# Editing a minibinder against a transaldolase

A tyrosine on a loop marks this site on a Thermotogales transaldolase, beside helices bearing hydrophobic side chains amid mostly acidic ones. The binder was a 65-residue helical miniprotein. All structures and binding outcomes here were computed, and however believable, none was measured.

Target sequence: MILIDSLRVEAVELLKKNPFIDGLTTNPTIIKRDRPGWRFGDVVDFLKELRGRHFVQISLKRYDWVEKLEELGDDRYNREKFVIKIPWDTLRVGEIVKILKELGFRTCATAVYTISQYMGAVGYKIDYTAVYFDRMRRSGMDALSFIHDILKLQNIHDGPKILVASLKRYEDVDSVLKAGVDSITLPLDLFSKYFEVHFPMNDLERFEEDYG

Starting binder: SIEEYKEELEKIDIDKKSERRKFFKVLAKIAKAINKAIDEGDDEEKIKKLLEFLEEQLRKLAEAD

Predicted starting complex, target first:
Amino acid sequence: MILIDSLRVEAVELLKKNPFIDGLTTNPTIIKRDRPGWRFGDVVDFLKELRGRHFVQISLKRYDWVEKLEELGDDRYNREKFVIKIPWDTLRVGEIVKILKELGFRTCATAVYTISQYMGAVGYKIDYTAVYFDRMRRSGMDALSFIHDILKLQNIHDGPKILVASLKRYEDVDSVLKAGVDSITLPLDLFSKYFEVHFPMNDLERFEEDYG
Amino acid sequence: SIEEYKEELEKIDIDKKSERRKFFKVLAKIAKAINKAIDEGDDEEKIKKLLEFLEEQLRKLAEAD
Repeated sequence: MILIDSLRVEAVELLKKNPFIDGLTTNPTIIKRDRPGWRFGDVVDFLKELRGRHFVQISLKRYDWVEKLEELGDDRYNREKFVIKIPWDTLRVGEIVKILKELGFRTCATAVYTISQYMGAVGYKIDYTAVYFDRMRRSGMDALSFIHDILKLQNIHDGPKILVASLKRYEDVDSVLKAGVDSITLPLDLFSKYFEVHFPMNDLERFEEDYG
Repeated sequence: SIEEYKEELEKIDIDKKSERRKFFKVLAKIAKAINKAIDEGDDEEKIKKLLEFLEEQLRKLAEAD
């Protein structure tokens, strides 16, 4: 999948106009930045009106998702639009994972930085893991090496699909795609730059000129 | 209160799938109480007790089936 890591109007417009974009990803930082004052229910109500598959993060402190996801789970069309991101603490999330799966939701282990977290997600049969590429690198970790390691574990165990977030440079986008990850999510500023056509002569413009 | 929630929950057979919606509605009431207490800057011990109680009920629900 190719997703946008934003709730801004520009991301919504791109999603509406471009069928190759599979959906939006969110987290509490994105909500605070792009839609201040919104809670989990507001985000879900907004995203369910959009086409695509959207990633939304639950709170393990507020539990404001309990009623909302129970209501949403009654409608197969709406529940299939969402992947539920769980702040991943392997020894604490078991009951929540069981409940979300029983409600029929796809699951994502978010903020996975370690092999032990990935293997916990394997054990719980989680659908996706979200890896924060630039955050790992800024912490002194080899993010691309970690991605290669968990791709190997994914193949061995039929494990969670890998979603790479926190991409800041378009060279890193190429690197993670070439590694064979299932999904990427891009911030708005990088999204347009990554898909922009760059030619010294611009063959597309030349072809249109040749037609007259 | 927690005692009122206990009384509501005692009327629900969580082993019956048809009654799980009622159970979730009580959990939603508890979650609303937690959210209100956090937003108002209420006593942290009260918030902790409500959270522990909700998490206990989630465990019971997860163990059903």

Binder helices 2 and 3 faced the site. Each step edited the best design so far and was compared with it.

## Step 1: Asn35Gln/Leu51Lys

Binder Asn35, in helix 2, hydrogen-bonded to target Arg62, while Leu51, in helix 3, packed against target Lys61 and Tyr63. When Asn35Gln/Leu51Lys was made, predicted binding went down. No reliable pose emerged, and neither edit could be blamed individually.

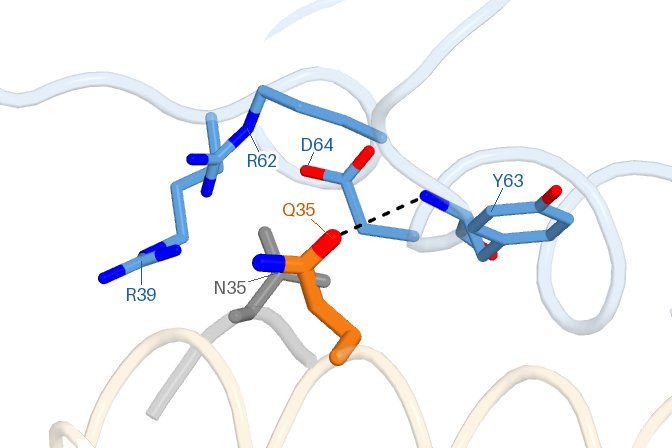
Asn35Gln near target Arg39, Arg62, Tyr63 and Asp64, with the old side chain gray, the new one orange and target residues blue. The close-ups each come from a single predicted structure, whose polar contacts are dashed; some don't hold up in repeat predictions, and the text doesn't count them.

## Step 2: Phe53Leu

Binder Phe53, in helix 3, had no consistent target contact. With Phe53Leu, modelled binding deteriorated. Leucine made none either, but binder Glu55 lost its hydrogen bond and packing with target Tyr63. The larger ring may have supported the helix's position.

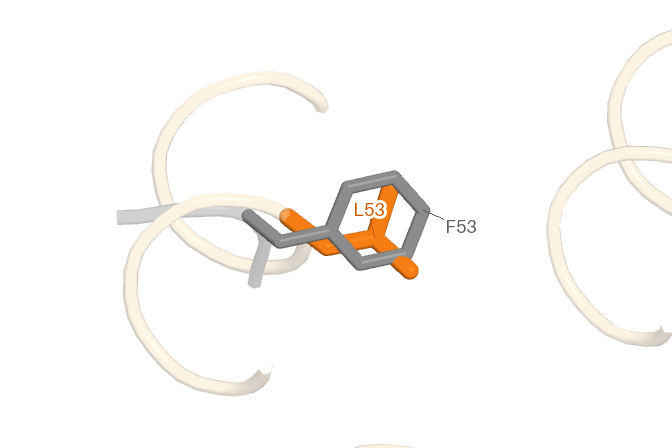
Phe53Leu, with no target residue near enough to draw.

## Step 3: Leu27Gln

Binder Leu27, in helix 2, rested against target Val66. The Leu27Gln variant had greatly decreased predicted affinity, and its placement became uncertain. A polar amide probably suited this hydrophobic contact poorly.

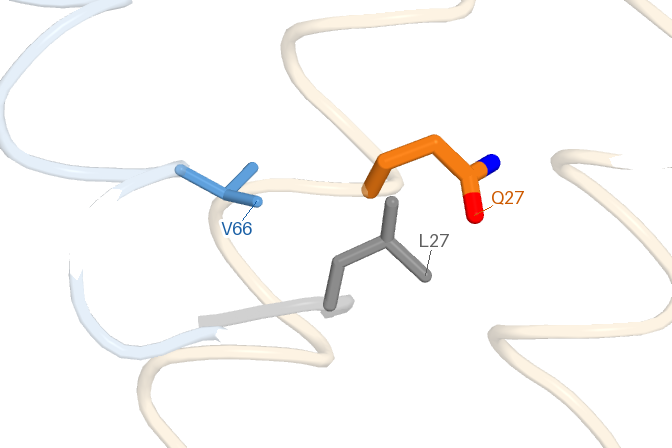
Leu27Gln beside target Val66.

## Step 4: Asp39Gln

Binder Asp39, in helix 2, formed a salt bridge with target Arg62. The change Asp39Gln brought a decline in computed binding. Glutamine only grazed target Arg39, and binder Asn35 lost hold of Arg62, although helix 2 gained packing elsewhere. The negative charge had probably helped anchor this end.

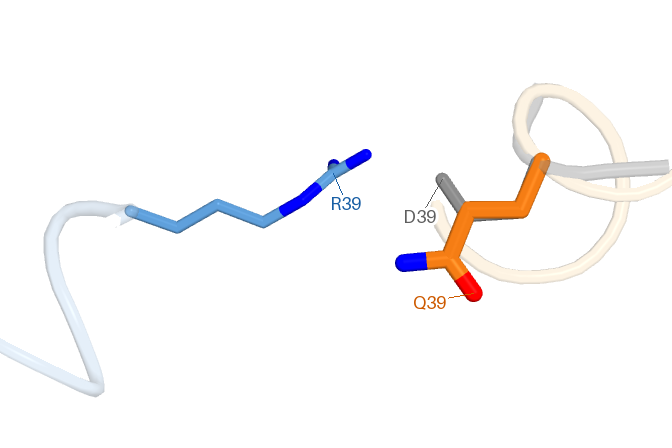
Asp39Gln near target Arg39, with the old binder laid onto the new pose.

## Step 5: Arg59Gln/Glu63Pro

In binder helix 3, Arg59 formed a salt bridge with target Glu95, and Glu63 brushed target Lys98. The predicted outcome of Arg59Gln/Glu63Pro was a large loss of engagement, with no dependable pose. Removing the charge pair, introducing a helix-breaking proline, or both could have been responsible.

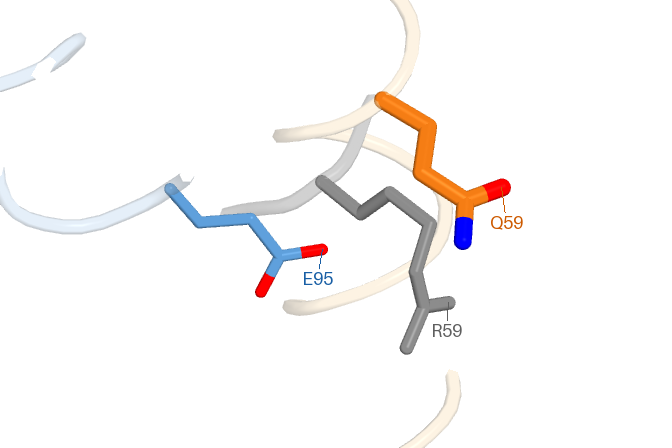
Arg59Gln beside target Glu95.

## Step 6: Ala62Asn

Binder Ala62, in helix 3, packed against target Glu95 and Lys98, its backbone hydrogen-bonding to the latter. Ala62Asn rendered the modelled binder less sticky. Asparagine kept those contacts, but binder Leu61 lost target Ile99, suggesting that the extra bulk displaced the helix end.

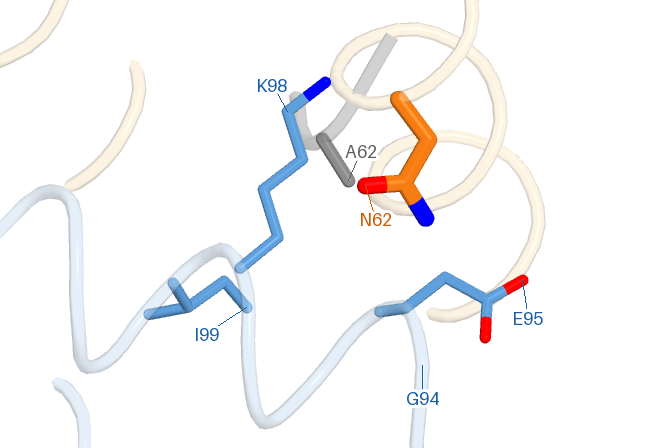
Ala62Asn among target Gly94, Glu95, Lys98 and Ile99.

## Step 7: Asn35Lys

Binder Asn35 still hydrogen-bonded to target Arg62. When Asn35Lys was made, predicted binding fell. Lysine lay near target Arg39, the Arg62 bonds disappeared, and contacts shifted along helix 2. Repulsion between positive charges was a likely contributor.

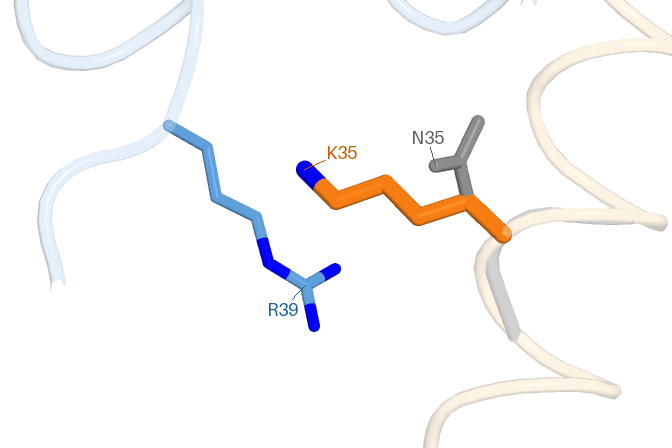
Asn35Lys near target Arg39, with the old binder laid onto the new pose.

## Step 8: Leu58Val

Binder Leu58, in helix 3, packed against target Tyr63 and Ile99. With Leu58Val, computed binding deteriorated sharply, and no trustworthy pose remained. Valine is hydrophobic too, but it is shorter and less suited to helices, and probably could not span the two residues.

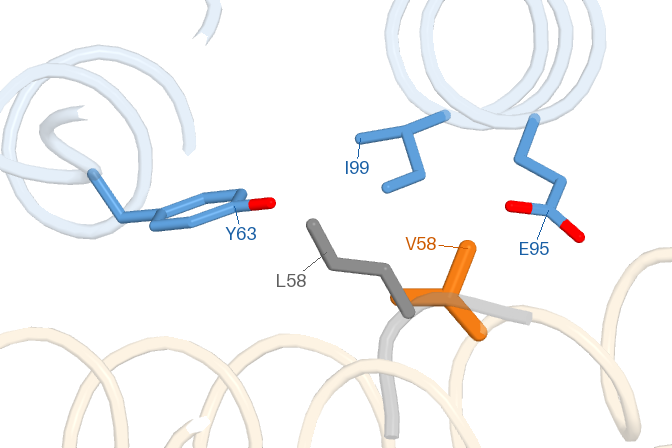
Leu58Val among target Tyr63, Glu95 and Ile99.

## Step 9: Leu61Phe

Binder Leu61, in helix 3, touched target Ile99. The Leu61Phe variant had increased predicted affinity and became the best design so far. The ring kept Ile99 and also reached target Glu102, plausibly covering more surface. Helix 2 adjusted as well: binder Lys25 and Ala28 gained packing on target Glu70, while Arg21 lost its salt bridge there and Asn35 lost its bond to the target Arg62 backbone.

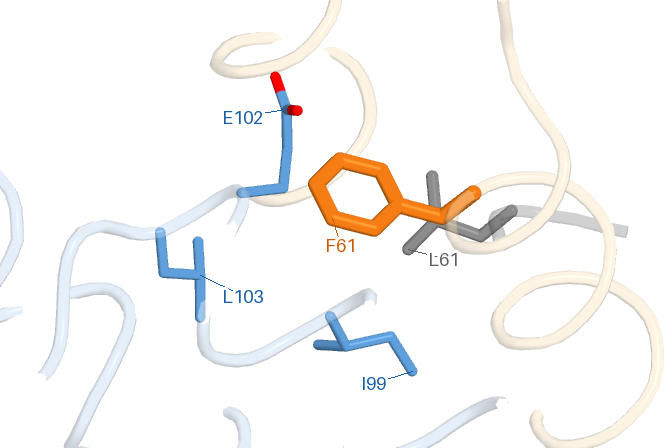
Leu61Phe beside target Ile99, Glu102 and Leu103.

## Step 10: Leu58Arg

Binder Leu58 now contacted target Val66 as well as Tyr63 and Ile99. The change Leu58Arg brought a steep decline in modelled binding and left the pose unresolved. Burying a charge in this patch was probably costly. Taken with the valine result, this suggested that both shape and hydrophobicity mattered.

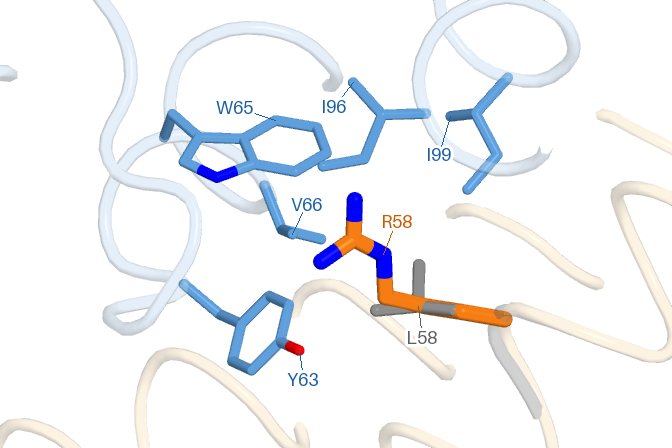
Leu58Arg laid onto the earlier design's pose, among target Tyr63, Trp65, Val66, Ile96 and Ile99.

## Step 11: Asn35Gln/Glu63Asn

Binder Asn35 now packed against target Asp64, and binder Glu63 sat near the like-charged target Glu95. The predicted outcome of Asn35Gln/Glu63Asn was an improvement, and both edits were carried forward alongside Phe61. Gln35 only skimmed target Arg39 and Asp64, whereas Asn63 hydrogen-bonded to target Glu95 and Lys98. Trading repulsion for hydrogen bonds was an attractive explanation, but neither edit was tested alone.

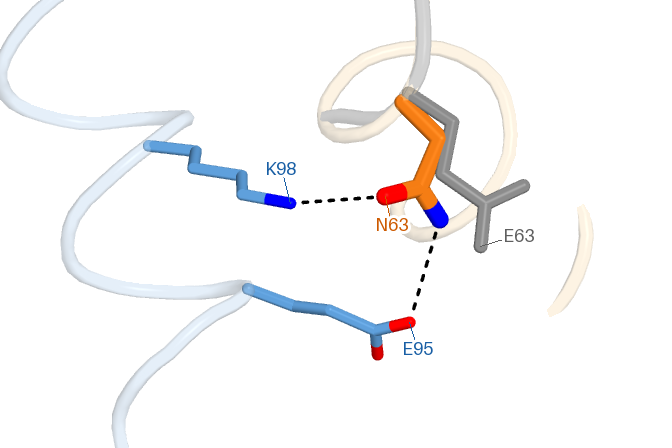
Glu63Asn beside target Glu95 and Lys98.

## Step 12: Leu51Lys

Binder Leu51 lay against target Tyr63. Leu51Lys left the modelled binder about as sticky as before, and leucine was retained. Lysine also packed on the ring, presumably through its hydrocarbon stem. Both edits from step 1 had thus been tolerated in later designs, hinting that their effects depended on context.

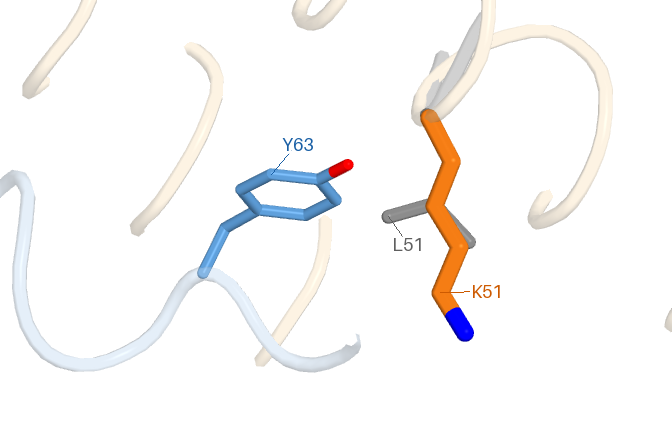
Leu51Lys beside target Tyr63.

## Step 13: Lys48Glu/Lys49Glu

Binder Lys48 and Lys49, in helix 3, made no lasting target contact. When Lys48Glu/Lys49Glu was made, predicted binding stayed roughly put, and the edits were not kept. The glutamates also stayed clear of the target. Binder Arg59 lost its salt bridge to target Glu95 without evident cost.

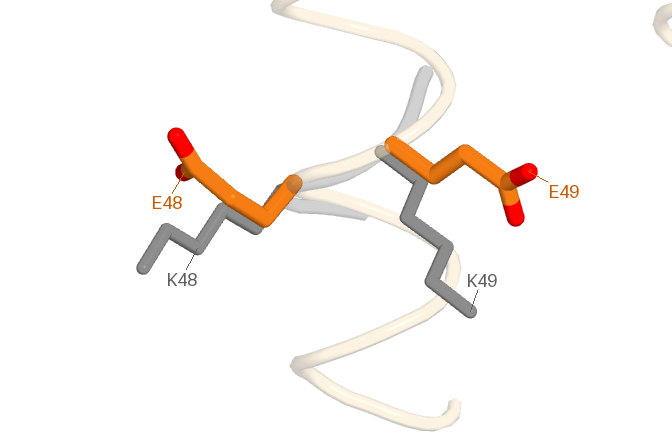
Lys48Glu/Lys49Glu, with no target residue near enough to draw.

## Step 14: Glu10Ser

Binder Glu10, in helix 1, lay outside the interface. With Glu10Ser, computed binding persisted essentially unchanged, and glutamate was retained. Serine made no steady contact either, which probably explained the indifference.

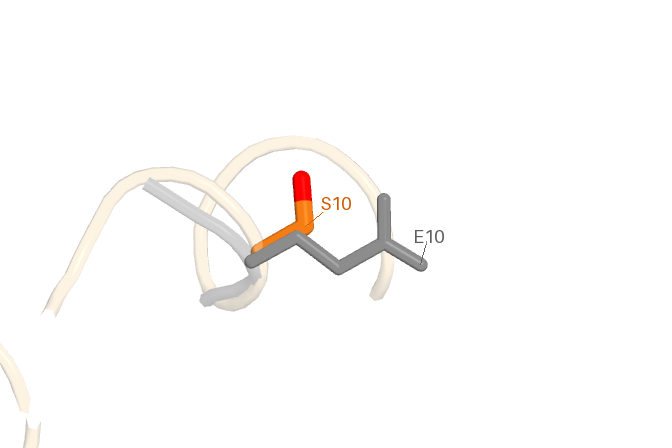
Glu10Ser, with no target residue near enough to draw.

## Step 15: Phe24Val

Binder Phe24, in helix 2, packed against target Val66, Glu70, Ile99 and Leu103. The Phe24Val variant had much lower predicted affinity. Valine touched only target Glu102 and Leu103. Binder Ala31 and Leu58 lost target Val66, and Arg20 lost its salt bridge to Glu102, although Arg21 gained polar contacts. The small side chain apparently could not fill the ring's place, letting the interface shift.

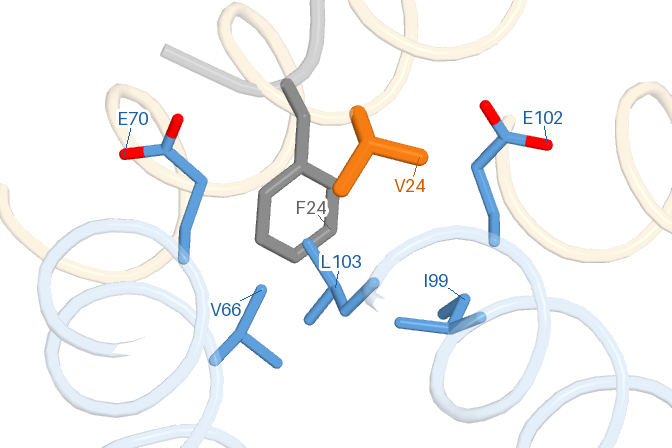
Phe24Val among target Val66, Glu70, Ile99, Glu102 and Leu103.

## The resulting design

The best design overall carried Asn35Gln/Leu61Phe/Glu63Asn. Its interface was modelled with confidence, and its predicted binding was far better than that of the starting binder.

Final binder: SIEEYKEELEKIDIDKKSERRKFFKVLAKIAKAIQKAIDEGDDEEKIKKLLEFLEEQLRKFANAD

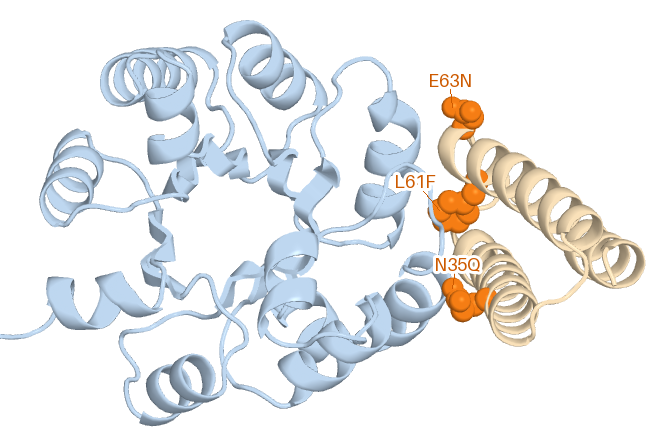
The final complex, with the target pale blue, the binder pale orange and the side chains changed from the start as orange spheres.

## What the target wants

The predictions favored a well-filled hydrophobic center over target Tyr63, Val66, Ile99 and Leu103. On the binder, this meant a large ring at 24, leucine at 58 and phenylalanine at 61. They also favored leucine at 27, a small residue at 62 and phenylalanine at 53, though the last lay outside the interface.

Around that center, the preferred design offered complementary polar groups. Binder Arg20, Arg21, Lys25, Lys32 and Arg59 paired with target Glu102, Asp74, Glu70, Glu67 and Glu95, respectively, although none of these pairs was tested alone. Binder Asp39 met target Arg39, Glu55 hydrogen-bonded to target Tyr63, and neutral amides occupied binder positions 35 and 63. Binder positions 10, 48, 49 and 51 tolerated the edits tried in the later design.

The predictions argued against shrinking binder residues 24 or 58, placing polar or charged groups at 27 or 58, enlarging 62, neutralizing 39 or putting a positive charge at 35. Proline at binder position 63 remained suspect, but was never tested alone.